The site on this DUF6855 domain-containing protein posed a mixed chemical problem. Aromatic and aliphatic side chains lay beside glutamates and the ends of the chain, so a binder had to cover greasy surface while accommodating charges and backbone groups that would otherwise face water. The starting design was a helical minibinder of 92 residues. All structures and effects on binding here were a prediction model's best guesses, not measurements.

Target sequence: MIQKLYTPSKRKTFHFGFSLDDEFITITTEKGYEHQYLKRALEDLYLWLWEEKQGGWVFLGSTGEENTPQPETVEAWARAKENPIGGFYGITAGRKGRFSSYIPSILEFQGFAEIENKSQNIRMRALSA

Starting binder sequence: HMSLKEKLKELKKLARLYRAYSNMARIAYRQLVEAIEAKKKNGGSKKKKKKKKDDDYGDDYDDDMIAMALEALIWALERLVEVAEKMIKVLQ

Predicted starting complex, target first:
Amino acid sequence: MIQKLYTPSKRKTFHFGFSLDDEFITITTEKGYEHQYLKRALEDLYLWLWEEKQGGWVFLGSTGEENTPQPETVEAWARAKENPIGGFYGITAGRKGRFSSYIPSILEFQGFAEIENKSQNIRMRALSA
Amino acid sequence: HMSLKEKLKELKKLARLYRAYSNMARIAYRQLVEAIEAKKKNGGSKKKKKKKKDDDYGDDYDDDMIAMALEALIWALERLVEVAEKMIKVLQ
Repeated sequence: MIQKLYTPSKRKTFHFGFSLDDEFITITTEKGYEHQYLKRALEDLYLWLWEEKQGGWVFLGSTGEENTPQPETVEAWARAKENPIGGFYGITAGRKGRFSSYIPSILEFQGFAEIENKSQNIRMRALSA
Repeated sequence: HMSLKEKLKELKKLARLYRAYSNMARIAYRQLVEAIEAKKKNGGSKKKKKKKKDDDYGDDYDDDMIAMALEALIWALERLVEVAEKMIKVLQ
């Protein structure tokens, strides 16, 4: 399955799909760049938003792997030593960052999360049924 | 050989996981029902879709949505079974 989504800012689109071994999420940007993230990120992010953030709002903080993300953001969590895998969910060399440009949209598409997409302060939260 | 205090701590952790996966299952079920109803509204027939342009999400969209929602539901239910089995082991 391949699905087209907007980034959280709504400024760009991307396609996502799952790898044949079901271990990775493959992201293809409008320019044709590919990013891969561990598929488990979807479960791990939801559980973190639900359990640790109590369903509260968390800023995304998207930035490249070369930049230090703002603390307490989804981007910071997605590469923190304290997360369930102890590091970056992104596995593409040179493109391990920008997790929060893509993965939150997938979680929202699945119905598990809501994104508030104000241009300066994009944030997300886990939804309850 | 867990102490009572350790058992209580573990059970509280498992109860929180159970609630989280239960919520995911409920959401996935709702998404599945919505995808099935959306397919019904689109005719749900084997009628040929328009084949004019390569539009990535137009050809099998309804079936892909159903499959995704069903997969998420099954996954959440499997997690619930695992958590319940762990609770039973802690109580033994």

## Step 1: A20I

For predicted binding, A20I was strongly detrimental. In the starting design, A20 on helix 1 rested against target W50, whereas the variant had no reliable pose. A bulky, branched isoleucine probably did not fit so close to the indole ring.

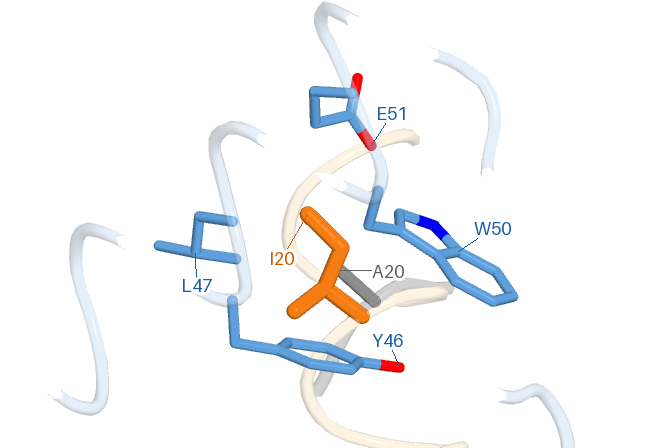
A20I laid onto the earlier pose, with the old side chain gray, the new one orange, and target Y46, L47, W50 and E51 blue. Here and below, any dashes link polar atoms that lie close in one sampled model; some don't hold up in repeat predictions, and the text doesn't count them.

## Step 2: W75L+R79I

Given W75L+R79I, the binder was expected to bind far worse. On helix 3, W75 had lain against target E43 while R79 grazed it, and without them the binder could not be placed confidently. Losing the broad ring or the nearby positive charge might have mattered, but the swaps were not tested separately.

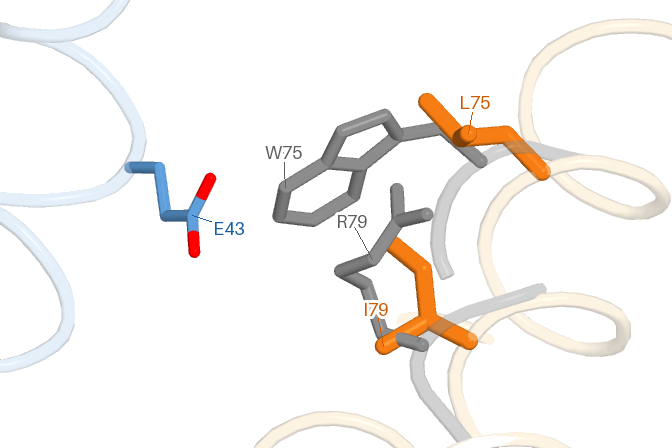
W75L+R79I laid onto the earlier pose, beside target E43.

## Step 3: R16Q

The R16Q variant showed sharply reduced binding in the prediction. R16 on helix 1 had formed a salt bridge with target E51, which neutral glutamine could not preserve, and no convincing complex emerged. The starting design seemingly depended on that charge pair.

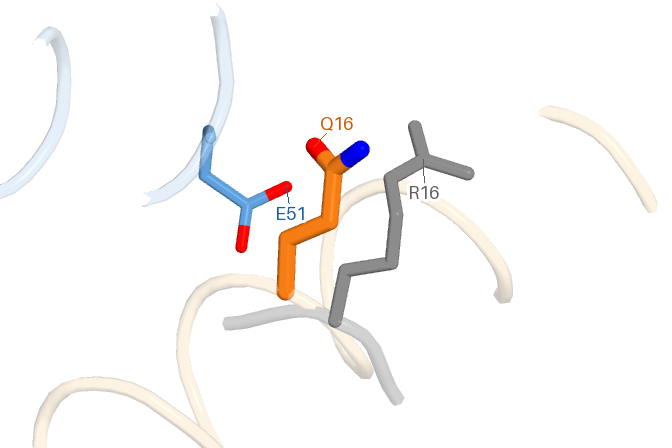
R16Q laid onto the earlier pose, beside target E51.

## Step 4: M24R+M68I

As far as modelled binding went, M24R+M68I was very harmful. M24 on helix 1 had nestled against target Y46 and F112, and M68 on helix 3 against target M1, F16 and F109. The variant's pose was uncertain. Either a charge in this hydrophobic patch or a stiffer, branched replacement for methionine could have been responsible.

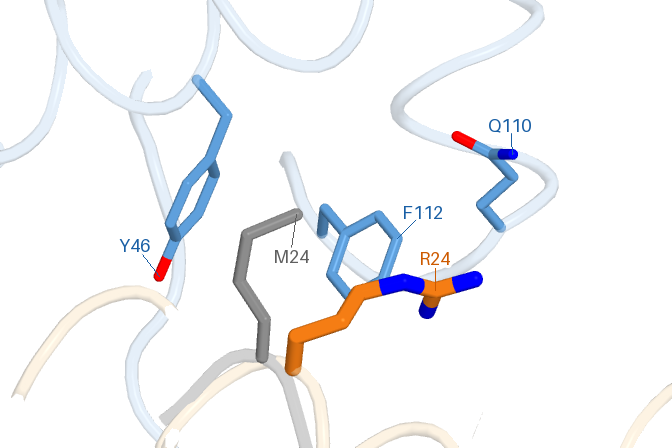
M24R laid onto the earlier pose, with target Y46, Q110 and F112.

## Step 5: I27V

With I27V, the binder was predicted to bind much more weakly. I27 on helix 1 had touched target G111, F112, S128 and A129, while valine gave no dependable pose. Only a methylene group was removed, suggesting that isoleucine's full reach was needed to span these loop residues.

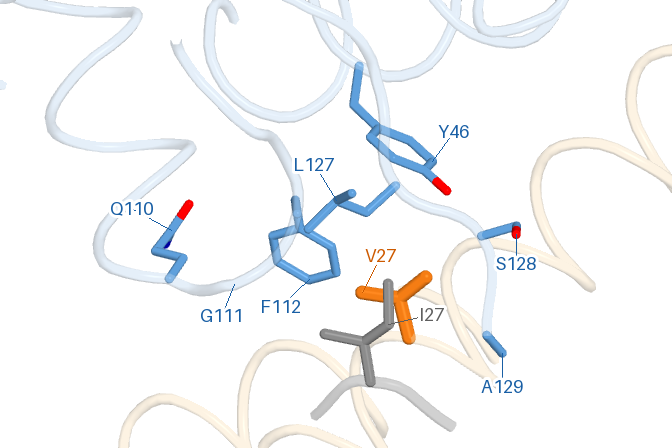
I27V among target residues including G111, F112, S128 and A129.

## Step 6: R30W+M65N

The R30W+M65N variant showed greatly reduced computed binding. R30 on helix 1 had only brushed target A129, while M65 on helix 3 had covered target F109. No trustworthy pose remained. Short, polar asparagine seemed a poor partner for that phenyl ring, though the tryptophan's bulk might also have interfered. The start remained the best design so far.

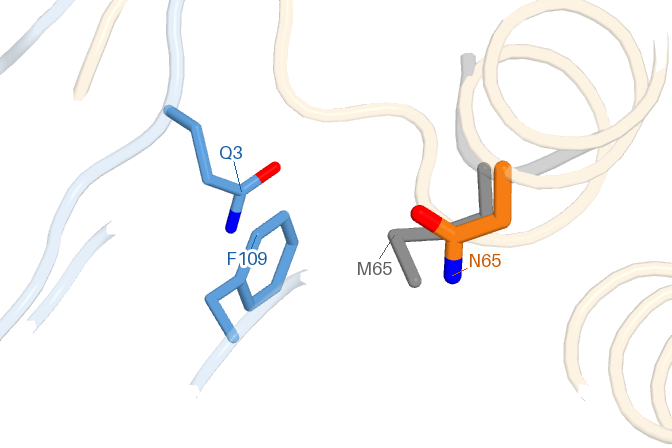
M65N laid onto the earlier pose, with target Q3 and F109.

## Step 7: L17R

In terms of predicted binding, L17R was beneficial. L17 on helix 1 had made no lasting target contact. Arginine lay along target L47 and E51 and formed a salt bridge with the latter, its long stem and charged tip apparently suiting this border between greasy and acidic surface. This became the best design so far.

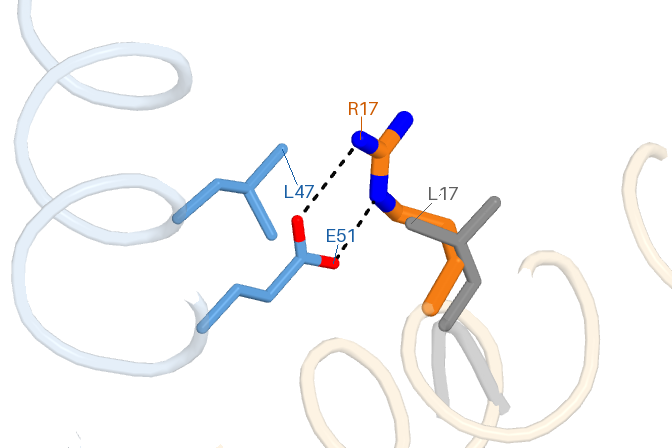
L17R beside target L47 and E51.

## Step 8: A20G+A72N

Given A20G+A72N, the binder was expected to bind better, and both swaps were kept. Where A20 had pressed on target W50, glycine only skimmed target Y46 and W50. N72 on helix 3 met target F112, as alanine had.

Elsewhere, binder R16 gained a hydrogen bond from its backbone to target W50, along with packing against target E51. Binder N23 lost its hydrogen bond to the target's L127 backbone, and binder E71 lost a salt bridge with target K39. Glycine might have let helix 1 settle closer to the tryptophan, consistent with the A20I result, but neither swap could be credited alone.

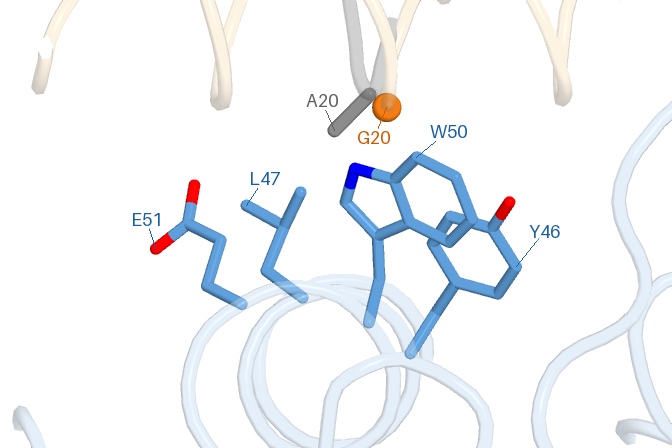
A20G with target Y46, L47, W50 and E51.

## Step 9: Q31P

The Q31P variant showed far weaker modelled binding. Q31 on helix 1 had lightly touched target Q110 and G111. Proline made no consistent contact, and binder Y61 also lost its packing on target Q3. Lacking a backbone amide hydrogen, proline probably distorted the helix and disturbed the interface beyond its own position.

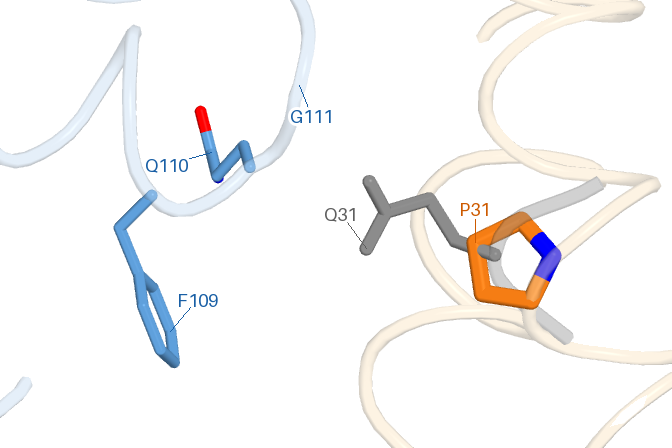
Q31P near target F109, Q110 and G111.

## Step 10: Y57N

For computed binding, Y57N was about neutral, and it was not kept. This loop tyrosine had leaned on target K4 at the start, but had no persistent contact in the best design so far. Asparagine had none either, so the ring appeared dispensable by then.

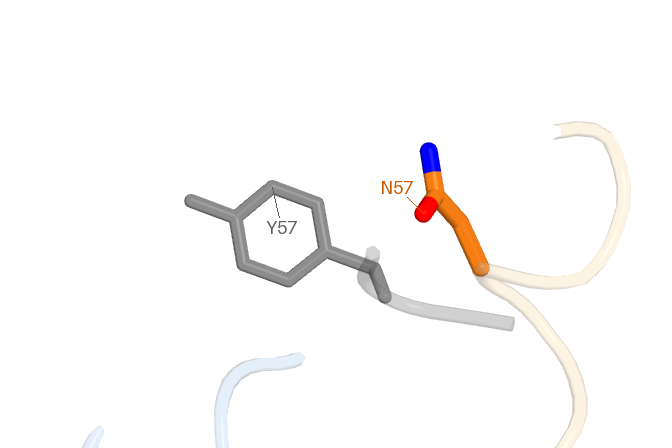
Y57N, with the old binder laid onto the new pose and no target residue close enough to draw.

## Step 11: Q31K

With Q31K, the binder was predicted to bind better, and the swap was carried forward. Lysine grazed target Q110 and G111, as glutamine had, and also target F109. Unlike proline it was well suited to a helix, but such faint contacts did not explain the gain.

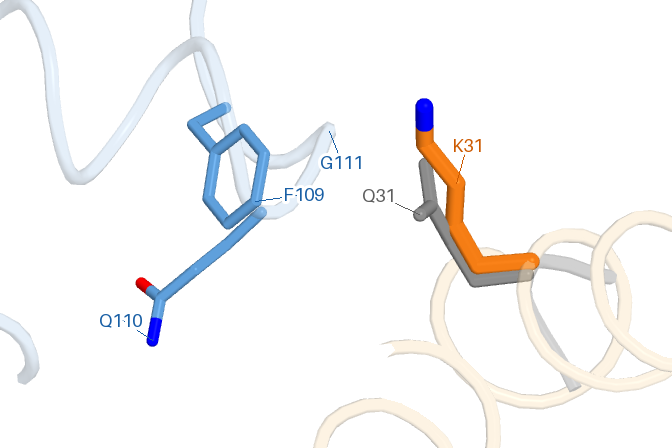
Q31K near target F109, Q110 and G111.

## Step 12: K46E

The K46E variant showed essentially unchanged predicted binding and was set aside. Neither residue at this helix 2 position engaged the target steadily, which was probably why a full charge reversal mattered so little.

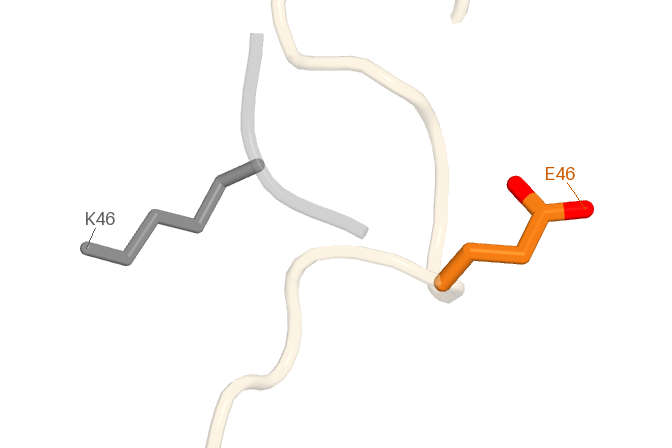
K46E, with the old binder laid onto the new pose and no target residue near enough to show.

## Step 13: E71G

As far as modelled binding went, E71G was roughly neutral. E71 on helix 3 had already lost its salt bridge in step 8, and glycine likewise found no partner. Binder I27 picked up packing on target A129 without evident net benefit, so the glutamate stayed.

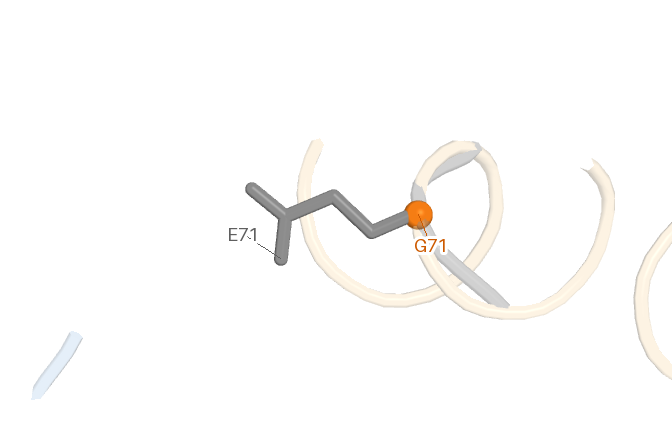
E71G, with no target residue within drawing range.

## Step 14: R16T+D59A

Given R16T+D59A, the binder was expected to bind better, and this became the best design so far. T16 retained the hydrogen bond from its backbone to target W50 and the contact with target E51. It gave up arginine's packing on that tryptophan and a hydrogen bond to the tryptophan's backbone. Binder loop position 59 had no regular contact before or after.

These contacts did not account for the gain, and neither swap was isolated. The contrast with R16Q suggested that the charge at position 16 had become expendable once binder R17 paired with target E51.

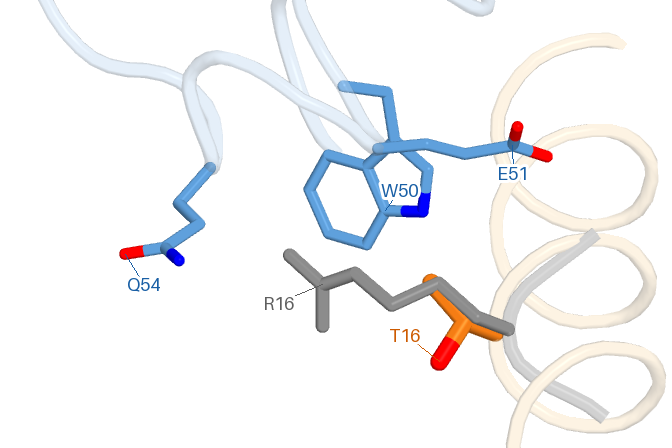
R16T with target W50, E51 and Q54.

## Step 15: R17Q

The R17Q variant showed reduced computed binding and was dropped. Glutamine still lay against target E51, but a hydrogen bond replaced arginine's salt bridge. Since leucine had also fared worse than arginine here, positive charge seemed to be the useful feature.

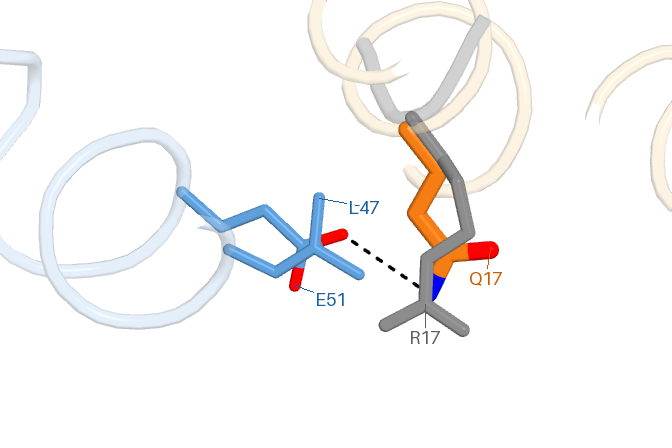
R17Q beside target L47 and E51.

## Step 16: D55E+G58P

For predicted binding, D55E+G58P made little difference and was not adopted. In the binder's loop, E55 just reached target K4, where aspartate had had no stable contact, while P58 lost glycine's slight touch on target I2. Both contacts were probably too marginal to matter.

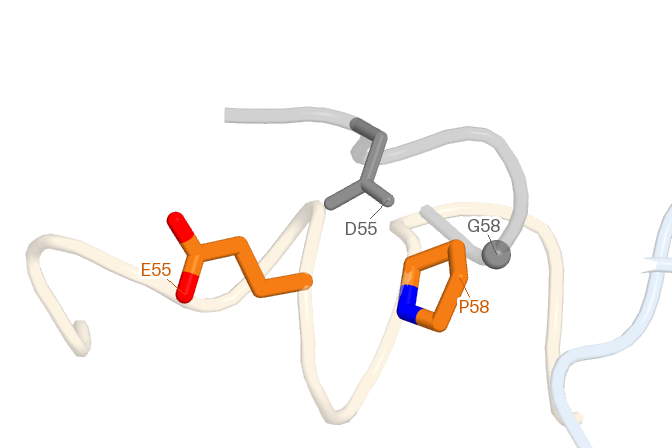
D55E+G58P, with the old binder laid onto the new pose and no target residue close enough to draw.

## What the predictions favored

The best design overall came from step 14 and carried R16T+L17R+A20G+Q31K+D59A+A72N. Its predicted binding was far better than the start's, and its interface was modelled with confidence.

Final binder sequence: HMSLKEKLKELKKLATRYRGYSNMARIAYRKLVEAIEAKKKNGGSKKKKKKKKDDDYGADYDDDMIAMALENLIWALERLVEVAEKMIKVLQ

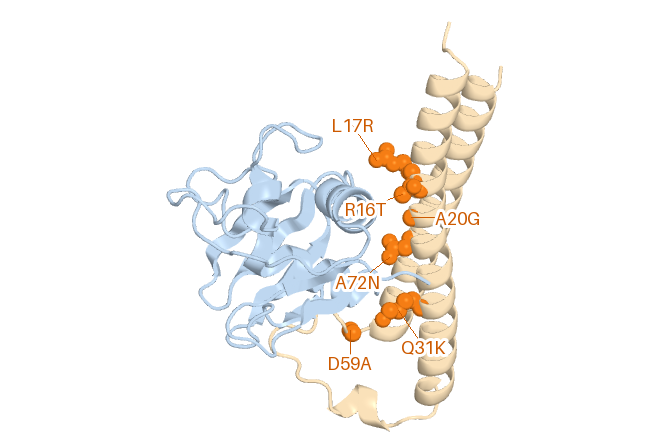
The final complex, with the target pale blue, the binder pale orange, and side chains that differ from the start as orange spheres.

The predictions favored a positive charge paired with target E51, finally supplied by binder R17, and a very small residue at position 20 facing target W50. They also favored keeping the hydrophobic cover: binder M24 and I27 around target F112, M65 and M68 on target F109, and W75 against target E43. Of those, only I27 was tested alone. Binder Y21 and N23, never varied, added hydrogen bonds to target E43 and Y46 respectively, and lysine was preferred at position 31 for unclear reasons.

The modelled results argued against bulk at position 20, a shorter side chain at 27, proline at 31, and leaving target E51 without a cationic partner. Swaps confined to the binder's loop or to positions 46 and 71 made little difference.